# A nanobody against a LuxR-type regulator

A histidine sits in a short loop between helices of the target, a LuxR C-terminal-related transcriptional regulator from an unclassified Pseudomonas. This study followed a nanobody as a script mutated it, comparing each variant with the template, the best design up to that step. Nothing was measured: all structures and effects on binding were computed.

Target sequence (possibly a single domain): MEWHCRPSDPGLAGWAGKASVPCADSPSAALAQLSRRELSVLQMIARGLRNQDIAEHLHLSLHTVKSHAQRINVKLGVSSRVQAVVRAKELSLIG

Starting nanobody: QVQLQESGGGLVQAGGSLRLSCAVSGSDFSNLDVGWYRQAPGKQREFVASIWYDGTTDYRDSVKGRFTISRDNAKNTVYLQMNSLKPEDTAVYYCNARSIRLGGSVEIYSYWGQGTQVTVSS

The two are predicted to dock like this:
């Protein structure tokens, strides 16, 4: 029985099985769960809010929002805000 | 109706301490995020500290290490312990409680207290 795992198989056939292989790359071996605060920040990034707006909405300092955005990029294995949104949608972390 | 009542403000000498309280009524406190903000005369209101419903905290850099935010869910109250106070901490301090729903849309319900004056003399 074959499991899903990328990046080596972008067309990996889906199938229901009793187990699946996590799809990750380095450093996304840490498809380690985003924290709740990081997920909240990511969701607002995906809605197009700027960091200052996010800070005001979430009761966070601007410094903390920028720090979370950077940690989100690291955890998702990406290097830009746009890449983070695309990756998060691929992983079904956001709608 | 959600109501917030701040207390604990006053006049204190530089280097002193105060403890502010924000008592919350009229809502399920356990689901609220609470922040403290302050506004000095002629300045914009600024973020000071926050504590989320799960106990996670954040601080403005200039108060980090001097101020500590905490919550007591049994008393529906958030506290701001302010140590090593400086004249630049002089302001009206406001608490704000928010409920944030993150689903298909982001919904934020926000409530302000009336504020409490903190004056730090040199």
């Amino acid at each position: 029985m074959e499991w899903h795992c990328r990046p080596s198989d972008p067309g990996l056939a889906g199938w229901a099985g009793k187990a699946s292989v996590p799809c990750a790359d380095s450093p996304s071996a840490a498809l380690a769960q985003l924290s709740r605060r990081e997920l909240s920040v990511l969701q607002m990034i995906a809605r197009g809010l700027r960091n200052q707006d996010i800070a005001e909405h979430l009761h966070l300092s601007l410094h903390t929002v920028k720090s979370h955005a950077q940690r989100i990029n690291v955890k998702l294995g990406v290097s830009s805000r746009v890449q983070a949104v695309v990756r998060a949608k691929e992983l079904s972390l956001i709608g | 109706q959600v109501q917030l009542q701040e207390s604990g403000g006053g006049l204190v000498q530089a280097g002193g301490s105060l403890r502010l309280s924000c008592a919350v009524s009229g809502s399920d406190f356990s689901n609220l995020d609470v922040g403290w903000y302050r506004q000095a005369p002629g300045k914009q209101r600024e973020f000071v500290a926050s504590i989320w419903y799960d106990g996670t905290t954040d601080y403005r850099d200039s108060v980090k290490g001097r101020f500590t935010i905490s919550r007591d869910n049994a008393k529906n109250t958030v506290y701001l312990q302010m140590n090593s106070l400086k004249p630049e901490d002089t302001a009206v301090y406001y608490c704000n409680a928010r409920s944030i729903r993150l689903g298909g849309s982001v919904e934020i319900y926000s409530y302000w207290g009336q504020g409490t004056q903190v004056t730090v003399s040199s």

Residues are numbered sequentially along each chain, without an antibody numbering scheme.

## CDR3 and CDR2 against the helices

In silico, V106L raised affinity for the target and became the template. The starting nanobody had no reliable placement, whereas this variant docked with its CDR3 residue L106 against target R47 and L49. Leucine's extra reach may have helped it meet these nonpolar side-chain carbons.

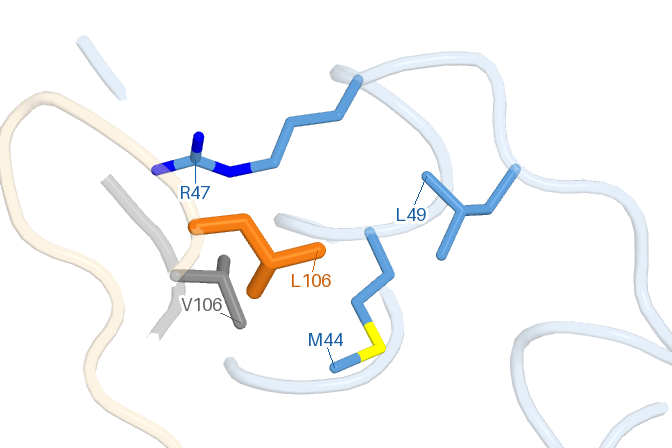
V106L near target M44, R47 and L49, with the old side chain gray, the new one orange and target residues blue. Here and below, any dashes link polar atoms that lie close in one sampled model; the text follows the consensus of the predictions, so the two can differ.

The next step examined V34I/T56Y. Predicted binding was enhanced, and both mutations were kept. Position 34 in CDR1 only grazed target H59, before and after. In CDR2, T56 had lacked a lasting contact, but Y56 lay against target R37, with which binder D54 now formed a salt bridge. Binder G103 lost a backbone hydrogen bond to target R47. An aromatic ring suits arginine's flat end, although the tyrosine was not tested alone.

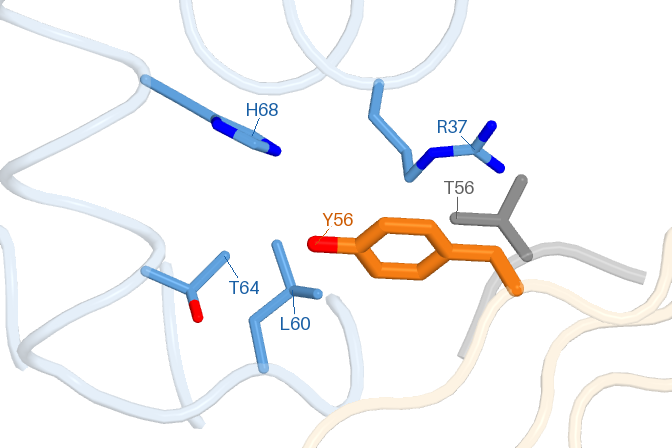
T56Y beside target R37, L60, T64 and H68.

The binder with G104K was a comparable predicted hit, so the template stood. This CDR3 glycine had brushed target R47, while lysine found no stable partner and presumably stayed in solvent.

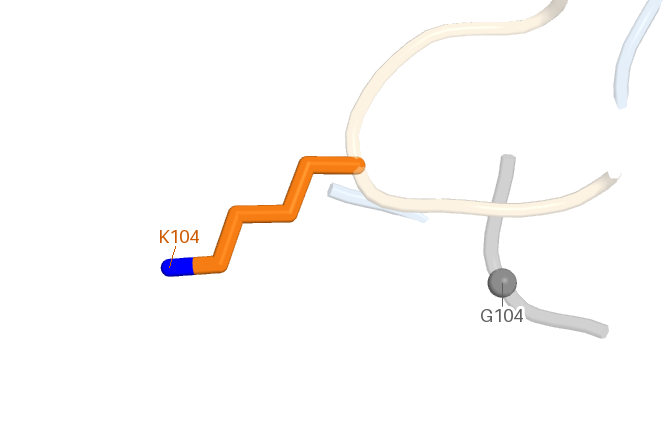
G104K, with the old binder overlaid on the new pose and no target residue close enough to draw.

With Y56S/R98Q, modelled binding deteriorated sharply, and the pair was discarded. Binder Y56 had covered target R37. R98, in CDR3, had rested on target H57 and H59, hydrogen-bonding to H59 and the backbone of E56 and H57. The variant could not be placed reliably, and either loss might have been responsible.

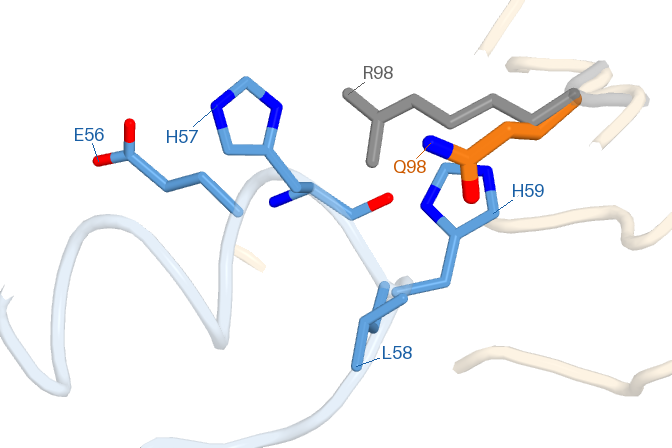
R98Q overlaid on the earlier pose, near target E56, H57, L58 and H59.

For D33N/N96S/L106F, predicted affinity rose, giving a new template. Binder N33 skimmed target L58 as well as H59. S96 kept a backbone hydrogen bond to H59 but gave up asparagine's other contacts there. L106 had by then rested on target M44, and the broader F106 spanned M44 and R47. Binder D54 gained a salt bridge with target R36 as Y53 left it, and Y56 reached target L60. The gain could not be assigned to one mutation.

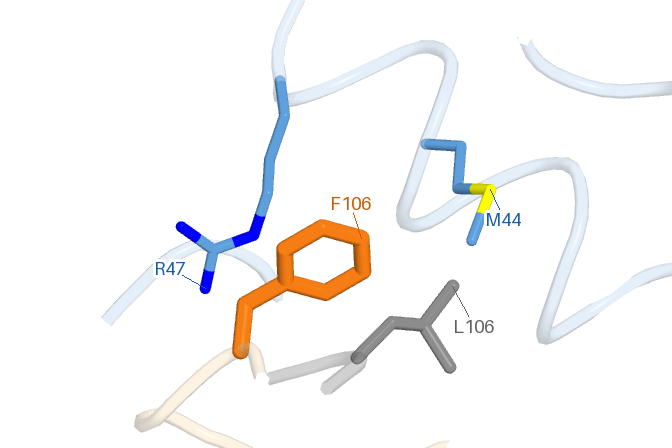
L106F near target M44 and R47, with the old binder overlaid on the new pose.

In silico, F106I left affinity about the same and was not adopted. Isoleucine retained target M44 and R47 and added L49, while binder G103 regained its bond to R47. This patch apparently accepted hydrophobic bulk with or without a ring.

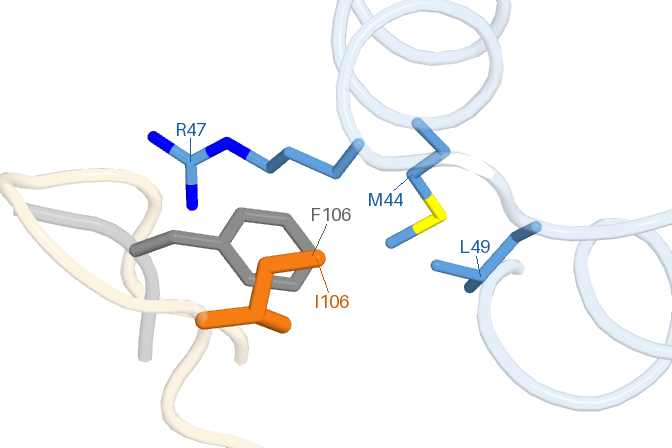
F106I against target M44, R47 and L49.

## The face opposite the histidine loop

Next came W52Q/D58H/Y59Q, all in CDR2. Predicted binding was greatly diminished, and the template was retained. Binder W52 had lain against target R37, L58 and L60 and hydrogen-bonded to the L58 backbone. Binder D58 had touched L60 and bonded to target S61 and T64, whereas Y59 only grazed S61. No credible complex remained, plausibly because both a large ring and a hydrogen-bond acceptor had been replaced.

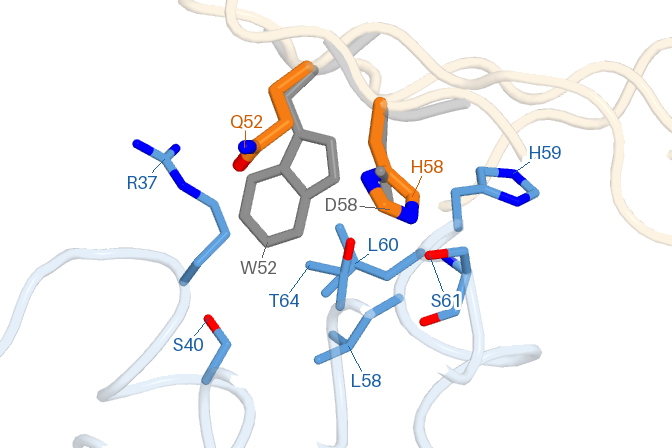
W52Q/D58H overlaid on the earlier pose, near target R37, L58, L60, S61 and T64.

The binder with G35N was a far weaker predicted hit and was dropped. This CDR1 glycine had lightly touched target H59, and asparagine left no dependable pose. The absence of a side chain probably gave the histidine room.

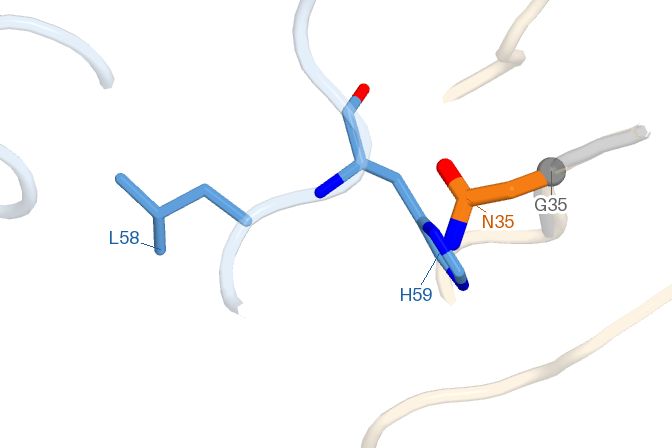
G35N overlaid on the earlier pose, beside target L58 and H59.

With I34V/R98K/F106I, computed binding persisted essentially unchanged, as did the template. Binder V34 still grazed target H59, and I106 covered M44 and R47 as phenylalanine had. K98 stayed against target H57 and H59 and bonded to the E56 backbone, but lost arginine's other hydrogen bonds, which therefore seemed dispensable.

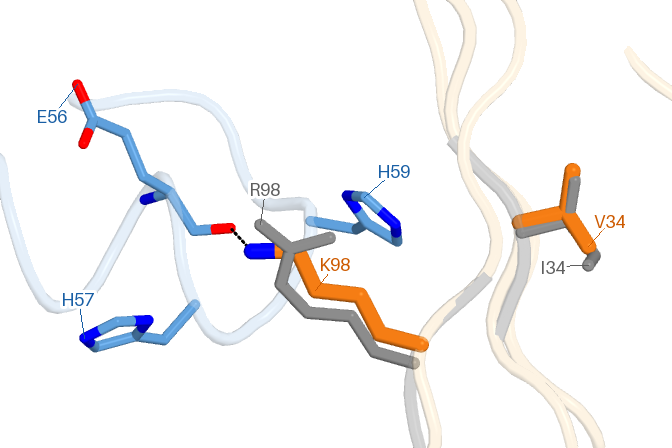
R98K and I34V near target E56, H57 and H59.

For W52S, predicted affinity fell steeply, and tryptophan was retained. The variant had no trustworthy placement. Serine presumably could not replace an indole that covered target R37, L58 and L60 while bonding to the backbone. This step isolated the importance of binder position 52.

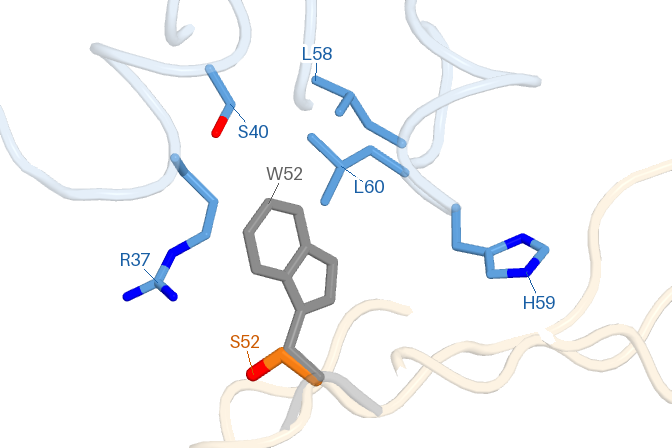
W52S overlaid on the earlier pose, near target R37, S40, L58, H59 and L60.

## The CDR3 tip

In silico, G103Y made little difference to affinity and was not kept. Binder G103 had brushed target R47, and tyrosine brushed L39 and Q43 instead. Binder L102 gained contact with target S40, while D58 lost contact with L60. The added ring seemed too peripheral to matter.

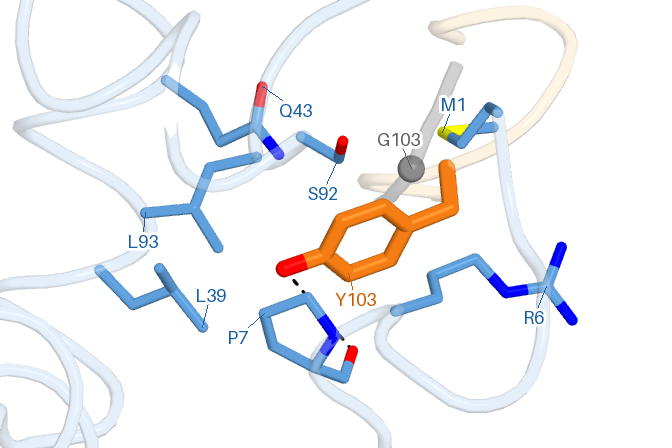
G103Y near target L39, Q43, S92 and L93, with the old binder overlaid on the new pose.

## Around the loop backbone

The following step examined G35T/Y56F. Modelled binding was much diminished, and neither was kept. Binder T35 pressed on target H59, which glycine had only grazed, and F56 held R37 but exchanged L60 for T64. The pose shifted: binder S50 lost its packing with H59, and W52 its packing and bond with L58. New contacts from binder R98, L102 and F106 to target L58, R36 and S40 did not compensate. Crowding at position 35 would fit the G35N result, although the missing tyrosine hydroxyl could have contributed.

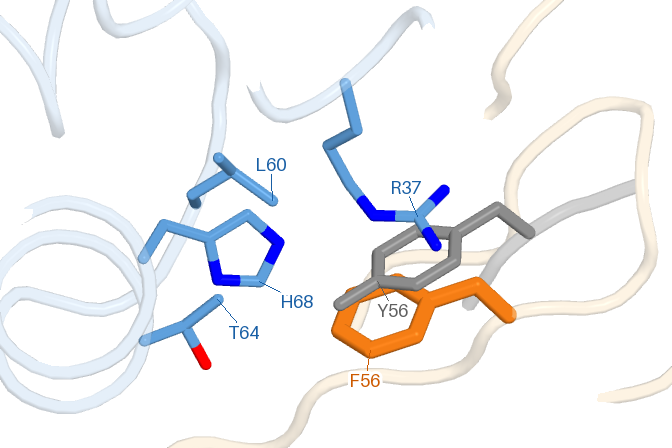
Y56F beside target R37, L60, T64 and H68.

The binder with D58E was a much weaker predicted hit, could not be docked with confidence and was set aside. Aspartate had touched target L60 and bonded to the S61 backbone and the S61 and T64 side chains. Glutamate kept the charge but added a carbon, suggesting that these bonds required a precise reach.

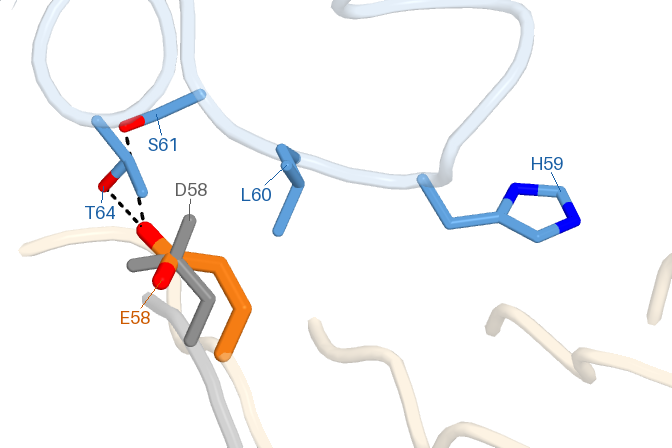
D58E near target H59, L60, S61 and T64.

With D58N/S96L/F106Y, predicted binding deteriorated severely, and the template stood. No reliable pose survived. The mutations neutralized the binder's partner for target S61 and T64, added bulk beside target H59, and put a hydroxyl on the ring facing M44 and R47. Any of these could have done the damage.

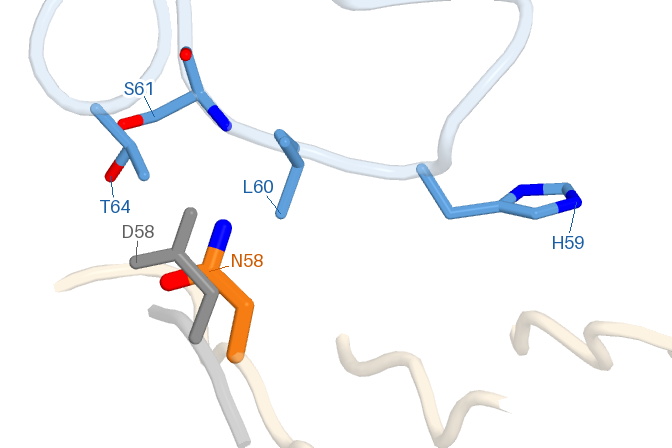
D58N near target H59, L60, S61 and T64.

For I34A/Y59V, computed affinity fell, and the pair was rejected. Binder A34 still skimmed target H59, while V59 lost tyrosine's light touch on S61. Binder F47 and S96 lost contacts with H59, and D58 with L60. The mutated residues' own contacts explained little; smaller side chains may have supported the binding face less well.

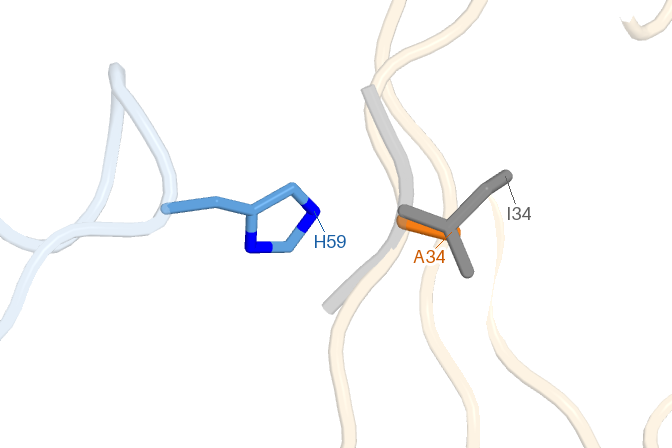
I34A near target H59.

In silico, R98A raised affinity and became the template. Alanine gave up arginine's hydrogen bonds and only brushed target H57 and H59. However, the binder's framework now engaged target E56, with Y37 lying against it and bonding to its backbone, and R45 forming a salt bridge. Contacts from binder F47 to H59, D54 to R36 and D58 to L60 were lost. Removing the long side chain may have let the framework approach. It also made Y56S the likelier culprit in Y56S/R98Q, though glutamine was never tested alone.

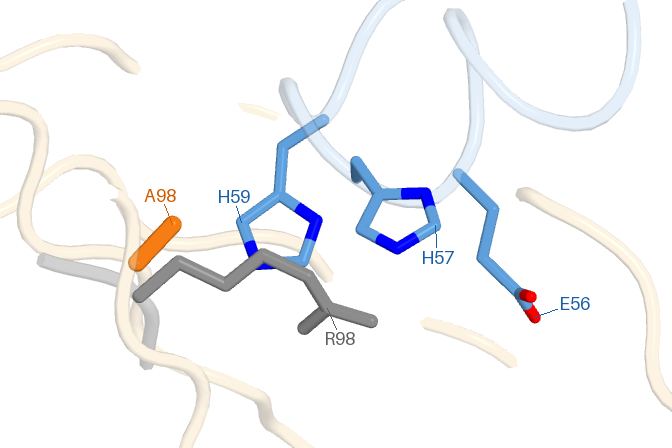
R98A beside target E56, H57 and H59.

## CDR2 and the CDR3 edge

Next came S50R/W52R/D54E. Predicted binding was drastically diminished, with no credible pose, and the template was unchanged. Binder S50 and W52 had nestled against the histidine loop and bonded to its backbone, while D54 paired with target R37. The arginines may have crowded the loop or repelled R37, but losing tryptophan could have sufficed, given W52S.

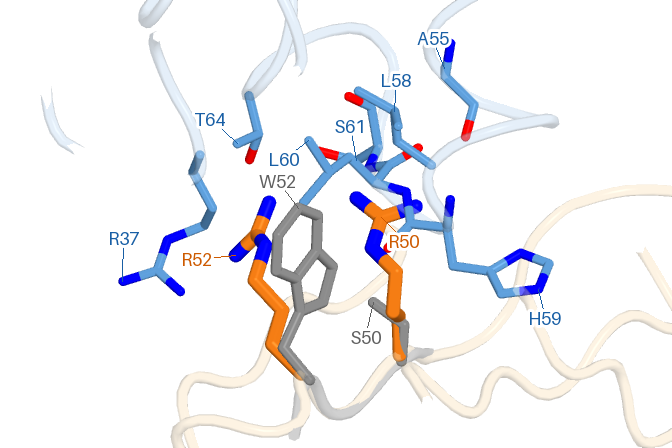
S50R/W52R overlaid on the earlier pose, near target R37, L58, H59 and L60.

The binder with S105T was a comparable predicted hit and was not adopted. Neither side chain at this CDR3 position held a lasting target contact, so the extra methyl probably had nothing to act on.

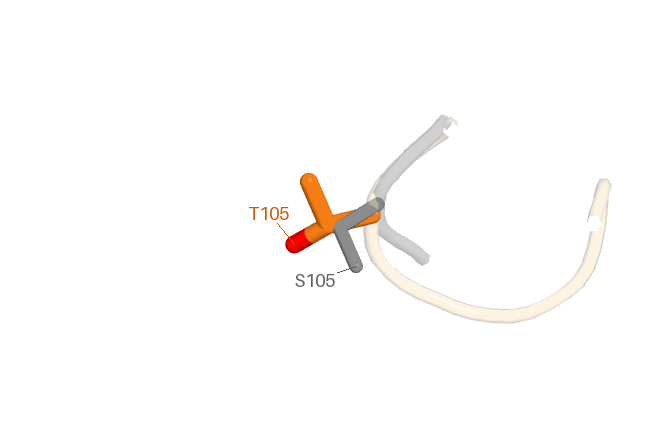
S105T, with no target residue close enough to draw.

## What the target wants from a binder

The best design carried D33N/V34I/T56Y/N96S/R98A/V106F. Its predicted binding was far better than the start's, and its modelled interface was moderately confident.

Final nanobody: QVQLQESGGGLVQAGGSLRLSCAVSGSDFSNLNIGWYRQAPGKQREFVASIWYDGYTDYRDSVKGRFTISRDNAKNTVYLQMNSLKPEDTAVYYCSAASIRLGGSFEIYSYWGQGTQVTVSS

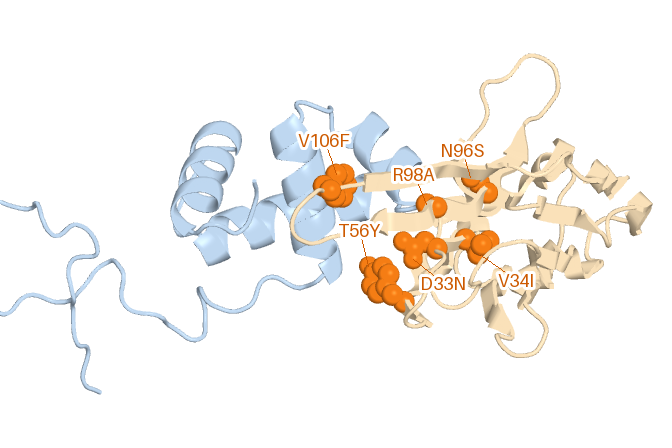
The final complex, with the target pale blue, the binder pale orange and side chains that differ from the start as orange spheres.

The predictions favored a close fit around target H59, L60 and S61. On the binder, this meant tryptophan at 52 for packing and backbone bonding, aspartate at 58 for target S61 and T64, and glycine at 35 to leave room. Binder S50 and S96 bonded to H59, and alanine at 98 was preferred to arginine, apparently letting framework Y37 and R45 engage target E56.

On the flanking helices, the models favored binder Y56 and D54 beside target R37, and a sizeable hydrophobe such as phenylalanine or isoleucine at 106 against target M44 and R47. The mutations tried at 103 to 105 offered no predicted gain. The clearest changes to avoid were shrinking W52, lengthening D58 and adding a side chain at G35.